# Side-chain swaps in a nanobody against a hemipteran F5/8 type C domain

The starting design was a 119-residue nanobody, modelled against an F5/8 type C domain-containing protein from Hemiptera.

Target sequence: MNFQHFECRVSSVLNRDVKQYGKKYLFDENEETCWSSDQGSPQWIEVVFNEEKTISSIIIQFQGGFVGQDCIFEIKTPQASQIDHPFYPDDINTPQIFNFEKICAKSVRIVFKKSTDFFGRIVIYRLSFVNSLIF

Starting binder: QVQLAETGGGLVQPGGARTLSCAASESVSSMRTLGWYRQAPGKPRELVAEILSSGRTNYGDSLKGRFTISRDNAANTVNLQMNNLAPEDTALYYCNALKGAGVLADAYWGQGTQVTVSS

Computed backbone of the complex, before any changes:
Amino acid sequence: MNFQHFECRVSSVLNRDVKQYGKKYLFDENEETCWSSDQGSPQWIEVVFNEEKTISSIIIQFQGGFVGQDCIFEIKTPQASQIDHPFYPDDINTPQIFNFEKICAKSVRIVFKKSTDFFGRIVIYRLSFVNSLIF
Amino acid sequence: QVQLAETGGGLVQPGGARTLSCAASESVSSMRTLGWYRQAPGKPRELVAEILSSGRTNYGDSLKGRFTISRDNAANTVNLQMNNLAPEDTALYYCNALKGAGVLADAYWGQGTQVTVSS
Repeated sequence: MNFQHFECRVSSVLNRDVKQYGKKYLFDENEETCWSSDQGSPQWIEVVFNEEKTISSIIIQFQGGFVGQDCIFEIKTPQASQIDHPFYPDDINTPQIFNFEKICAKSVRIVFKKSTDFFGRIVIYRLSFVNSLIF
Repeated sequence: QVQLAETGGGLVQPGGARTLSCAASESVSSMRTLGWYRQAPGKPRELVAEILSSGRTNYGDSLKGRFTISRDNAANTVNLQMNNLAPEDTALYYCNALKGAGVLADAYWGQGTQVTVSS
């Protein structure tokens, strides 16, 4: 059994309908469910690990048309420093991998400053933090 | 530590077909996700195809209908059928496995197999 405790917070949920669009759908490995933000910019996701984790990439599967623009990974180390890594998703429906230099993280805040949606909404089917042992 | 070994690369004529195979050192049925990525010179590594534990598949947008991923639990492989290959498909193709539940995954990569489509 390898479940790890973590905390997740999101900026908003469409119509506050947590049952249909809540943050739990980021991690349920079910592509028929999603987190959907409400209108407005910026939108964000924050994940706080119960123990620091070494990560080297983040995989995000957006719904096309509701994709972040001018995005940042705000990575906090155990020493309370912050490393910002800009990323620029394509407006597509398939999973996208965002690589960066391996880093020990206590938390990650993913900020979507804009969206391809005119009203600023973000829709995500899956979010994964990945440890890569090679490269 | 999951070890992945790709086979099936090589030189292919335009319009040709090729099957890549990836053998895994642990059961492919135990992986969250199995997939193929590719990297052409000077380009970032991009998703070609993935298959989830549910059997659902996703493909890179530029590959529409030409590539098929499959999982063979008996042979313990994940395979990529590539059809109608073009010079733009020339790349180093990597097998990938994601292991783990929840918000975190461990990624394992093969060494890659080169596919070269002649012009």

All structures and binding effects described here were predicted, not measured. Numbering runs sequentially along each chain, without an antibody scheme.

The binder's CDR3 lay along a target strand, with V103, A105 and A107 making backbone hydrogen bonds to the F129–N131 stretch. Binder R32, R56 and E50 formed salt bridges with target E29, E31 and R126, respectively, although E50 also sat close to the like charge of E31. Framework Y37 rested on target I97.

## L52I + L98I + G102W

Binder L52 lay against target E31 and R126, L98 grazed I59 and V130, and G102 brushed E29. Relative to the parent sequence, this mutant reduced predicted binding.

W102 packed against target F27, E29 and R126 and made a backbone hydrogen bond to S128, but both isoleucines made only glancing contact. The tryptophan's added contacts did not explain the loss.

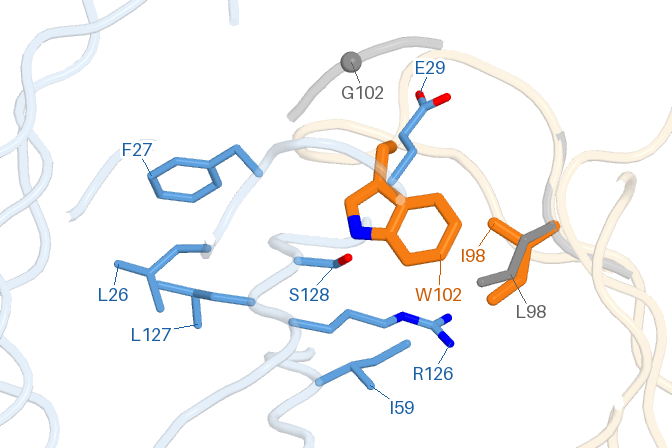
G102W and L98I near target F27, E29, I59 and R126, with the old binder laid onto the new pose (old side chains gray, new orange, target residues blue). The close-ups each come from a single predicted structure, whose polar contacts are dashed; the text goes by what most predictions agree on, which may be fewer bonds.

## L52R + R56L + L104P

Besides replacing L52, this mutant changed binder R56, paired with target E31, and L104, which rested on F49, K53 and F129. The combination was predicted to be strongly unfavorable.

No reliable pose emerged. Proline lacks an amide hydrogen and restricts the backbone, so it may have disturbed the strand pairing, though the lost salt bridge could also have mattered.

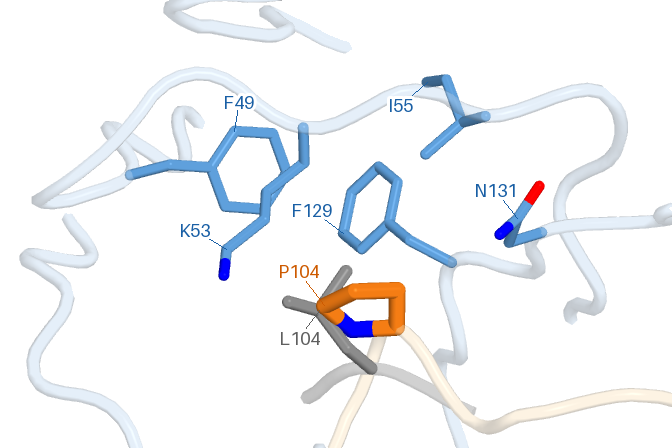
L104P laid onto the earlier pose, near target F49, K53 and F129.

## Y59F + V103N

Binder Y59 skimmed target T94, while V103 nestled against F6, F27 and F129. These swaps greatly weakened predicted binding.

The model could not place the mutant with confidence. A polar amide among phenylalanines seemed a likelier cause than the loss of a peripheral hydroxyl.

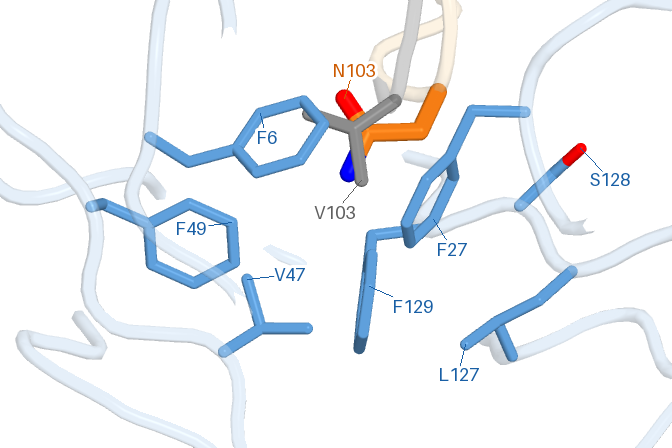
V103N beside target F6, F27 and F129.

## A101K + L104K

Binder A101 had no consistent partner, whereas L104 lay on target F49, K53 and F129. What the lysines did to predicted binding was cut it sharply.

The pose became uncertain. K104 would have brought a positive charge near target K53, a plausible but untested explanation.

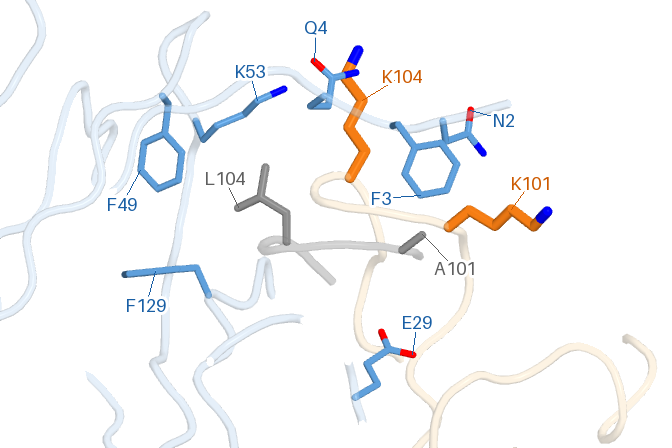
L104K and A101K laid onto the earlier pose, near target E29, F49, K53 and F129.

## L52R + G100V

Binder L52 sat between target E31 and R126, and G100 made no lasting contact. This pair was computed to be unfavorable.

No dependable pose was found. Arginine might have been repelled by target R126, or valine might have restricted a turn that relied on glycine.

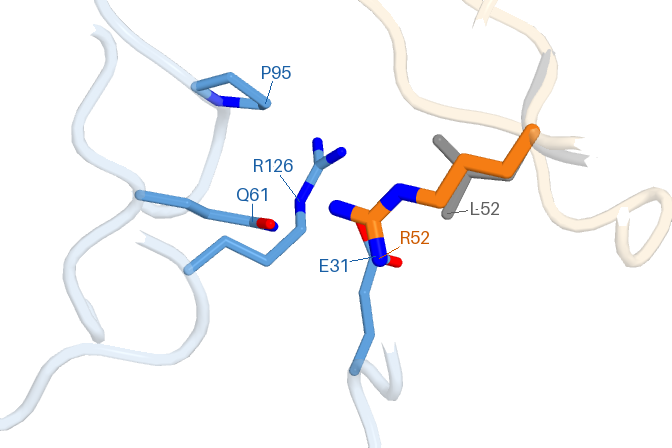
L52R laid onto the earlier pose, near target E31 and R126.

## R56T + V103K

These swaps replaced the binder arginine paired with target E31 and the valine lying against F6, F27 and F129. They severely weakened modelled binding.

The placement was unreliable. Burying lysine among aromatic rings would be costly, which fitted the earlier result with asparagine.

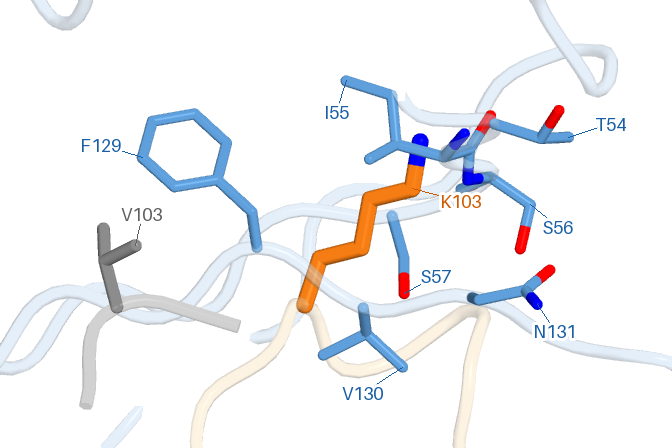
V103K laid onto the earlier pose, with target I55, F129, V130 and N131.

## R56T + A105L

Here the swap at the salt-bridging R56 accompanied one at binder A105, whose backbone bonded to target F129 and N131. Predicted binding was essentially unchanged, and the parent sequence stayed.

T56 still touched target E31. L105 kept the backbone bonds and added packing on S128, while binder L104 lost target F49. The R56 salt bridge therefore looked dispensable, pointing to V103K as the previous mutant's main problem.

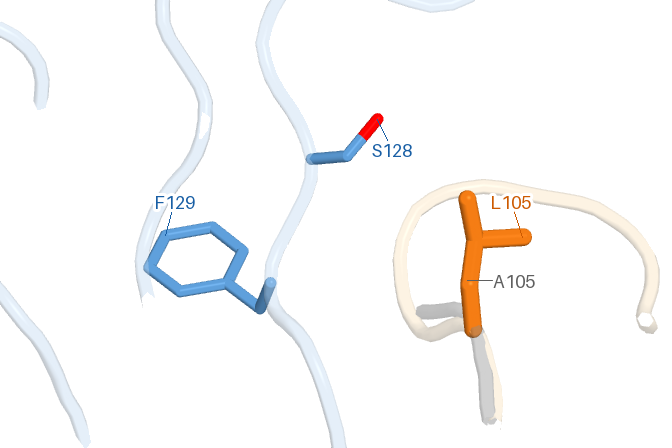
A105L beside target S128 and F129.

## L52K + G100S + D106N

Binder L52 contacted target E31 and R126, G100 had no regular partner, and D106 grazed N131. The prediction was strongly unfavorable.

No convincing pose was obtained. Like arginine, lysine at 52 may have sat badly beside target R126, but neither was tried alone.

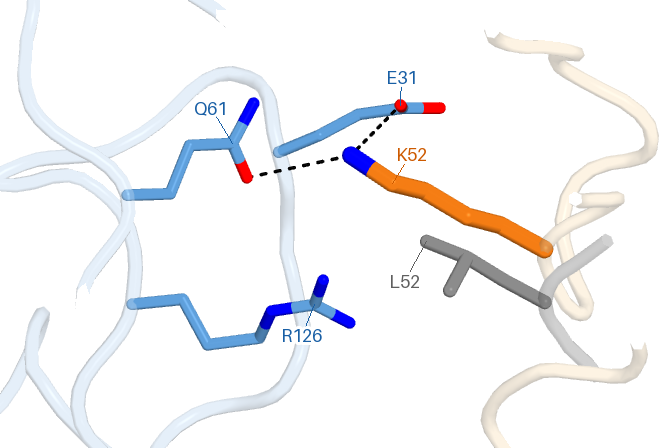
L52K near target E31 and R126.

## L52T + D106E

This mutant shortened the binder side chain lying on target E31 and R126 and lengthened the one brushing N131. It strengthened predicted binding and became the parent sequence.

T52 had no persistent contact, E106 still only brushed target N131, and binder L98 settled onto target I59. The contacts explained little, though a smaller, polar residue may have suited the charged surroundings of 52.

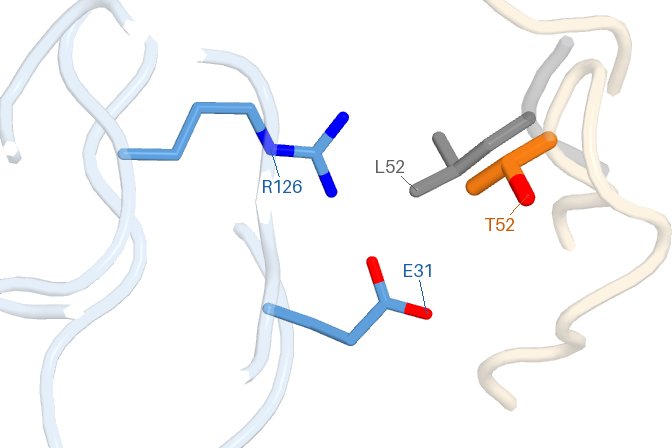
L52T near target E31 and R126.

## A105V + E106D

Binder A105 was backbone-bonded to target F129 and N131, and E106 lightly touched N131. These swaps did essentially nothing to predicted binding and were not kept.

V105 added packing on target S128 and V130, and D106 hydrogen-bonded to N131. However, binder A107 lost its backbone bonds and Y108 left target L133, so gains and losses may have cancelled.

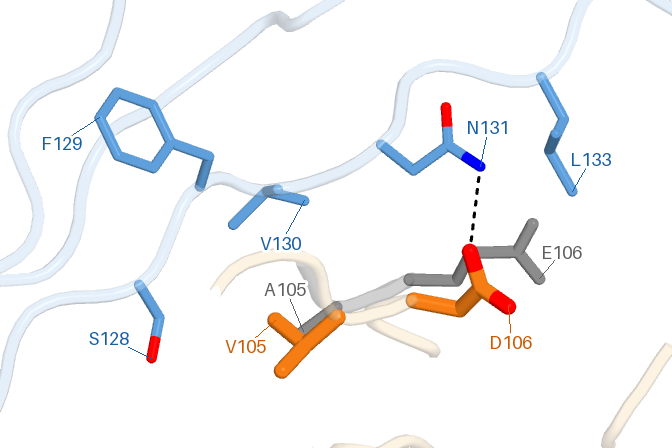
A105V and E106D along target S128, V130, N131 and L133.

## N58Y + A101R

In the parent sequence, binder N58 rested on target P95 and A101 had no stable contact. The pair was predicted to be favorable and was carried forward.

Y58 spread across target Q61, T94 and P95, while R101 only skimmed F3 and E29. Binder T52 and S54 now hydrogen-bonded to target E31, although binder D61 left I92. The broad ring and the new bonds probably helped.

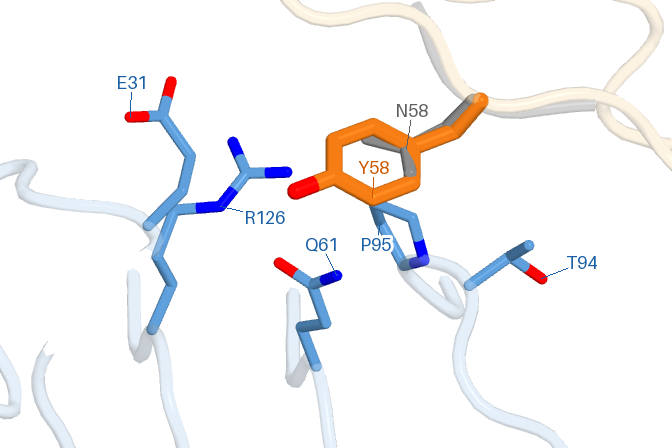
N58Y among target Q61, T94 and P95.

## L98F + A105V

Binder L98 lay on target I59, and A105 paired through its backbone with F129 and N131. These swaps strengthened predicted binding, and both were kept.

F98 reached target I97 as well as I59, while V105 covered S128 and V130 with its backbone bonds intact. Framework L47 also met target T94. Fuller hydrophobic packing was the likely benefit, though neither swap was isolated.

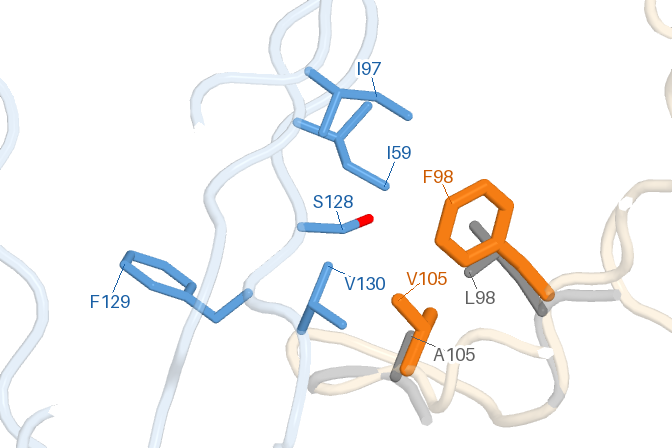
A105V and L98F against target I59, I97, S128 and V130.

## E106L + Y108R

Binder E106 and Y108 both leaned on target I134. What this mutant did to predicted binding was reduce it greatly.

L106 moved to target N131 and L133, and R108 to F135. Leaving I134 may have cost something, but the contacts did not account for so large a drop.

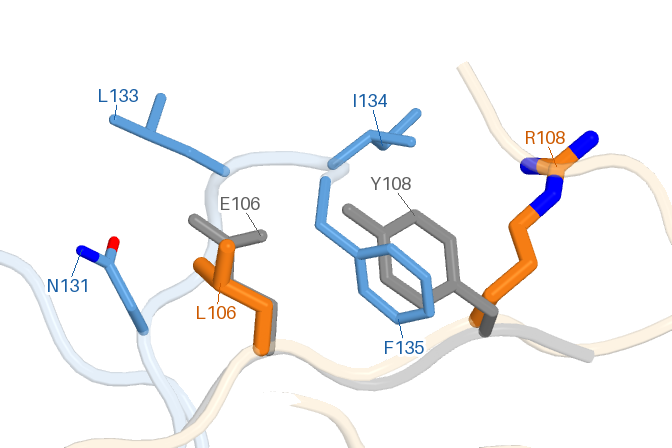
E106L and Y108R near target N131, L133, I134 and F135.

## R32L + R101S + V105E

Binder R32 formed a salt bridge with target E29 and a hydrogen bond with S128. R101 had a backbone bond to Q4, and V105 covered S128 and V130. The combination was computed to be very unfavorable.

The pose was no longer trustworthy. Removing both arginines near the acidic loop and putting glutamate against target V130 could each have contributed.

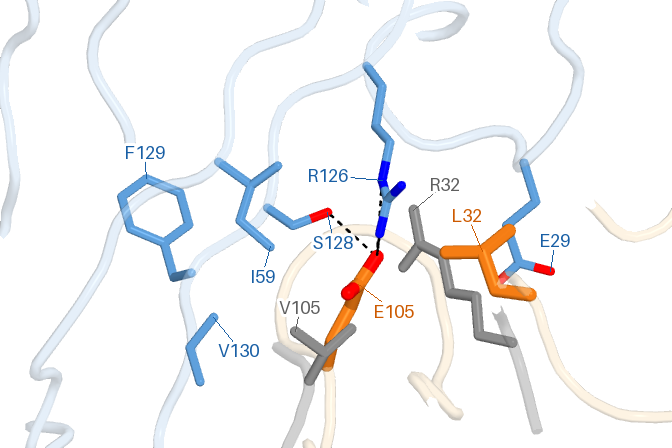
V105E and R32L near target E29, S128 and V130.

## Y58H + R101K + A107P

Binder Y58 lay on target Q61 and P95, R101 had its backbone bond to Q4, and A107 grazed V130 and I134. The swaps markedly weakened predicted binding.

H58 hydrogen-bonded to target E31 and touched T94 and P95, and P107 met V130, but K101 had no regular partner. Binder T52 and S54 lost their bonds to E31, and a regained salt bridge from R56 apparently did not compensate.

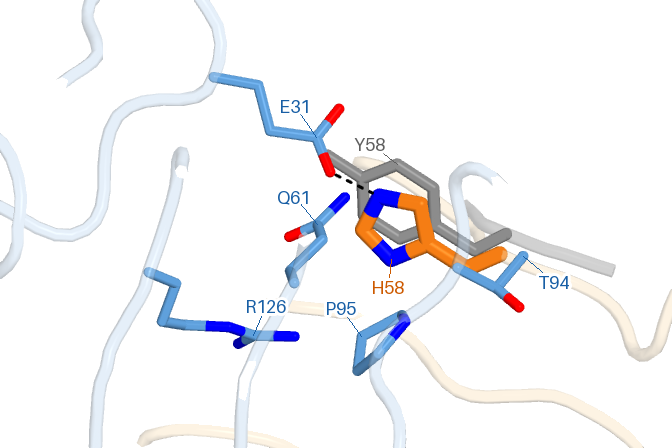
Y58H among target E31, Q61, T94 and P95.

## S54H + V103L + L104T

Binder S54 hydrogen-bonded to target E31. V103 contacted Q4, F6, F27 and F129, and L104 contacted Q4, K53 and F129. This mutant improved predicted binding and replaced the parent sequence.

H54 kept the hydrogen bond and also packed against target E31. L103 gave up Q4 but reached V47 and F49, while T104 only brushed F129 and N131. Leucine probably filled the aromatic pocket better, although the three swaps shared the credit.

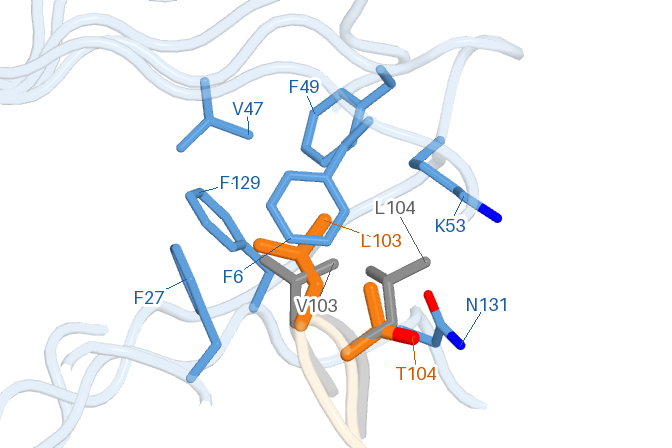
V103L and L104T beside target F6, F27, V47, F49 and F129.

## The resulting design

The best design carried L52T + S54H + N58Y + L98F + A101R + V103L + L104T + A105V + D106E. Its predicted binding was far better than the starting design's, and its interface was modelled with confidence.

Final binder: QVQLAETGGGLVQPGGARTLSCAASESVSSMRTLGWYRQAPGKPRELVAEITSHGRTYYGDSLKGRFTISRDNAANTVNLQMNNLAPEDTALYYCNAFKGRGLTVEAYWGQGTQVTVSS

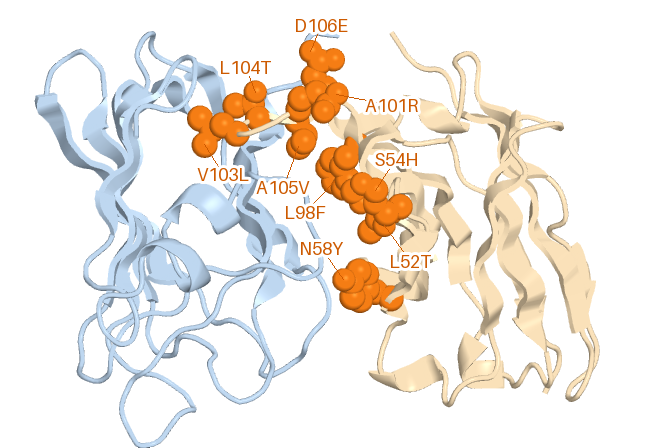
The whole final complex, with the target pale blue, the binder pale orange and the changed side chains as orange spheres.

## What the target wants

The predictions favored a CDR3 paired by its backbone with target F129 and N131. That strand was best served by leucine at binder 103, in the pocket of F6, F27, V47, F49 and F129, and valine at 105, over S128 and V130. Aromatic rings at binder 98 and 58 suited target I59/I97 and Q61/P95, respectively.

Around the acidic loop, the models favored arginines at binder 32 and 101 for target E29, and uncharged hydrogen-bond donors at 52 and 54 for E31. Binder R56 ended up paired with target E32, and E50 with R126.

The predictions argued against polar or charged residues at binder 103, positive charge at 52 or 104, glutamate at 105, and proline at 104 or 107. Each appeared only alongside other swaps, so these cautions remain inferences.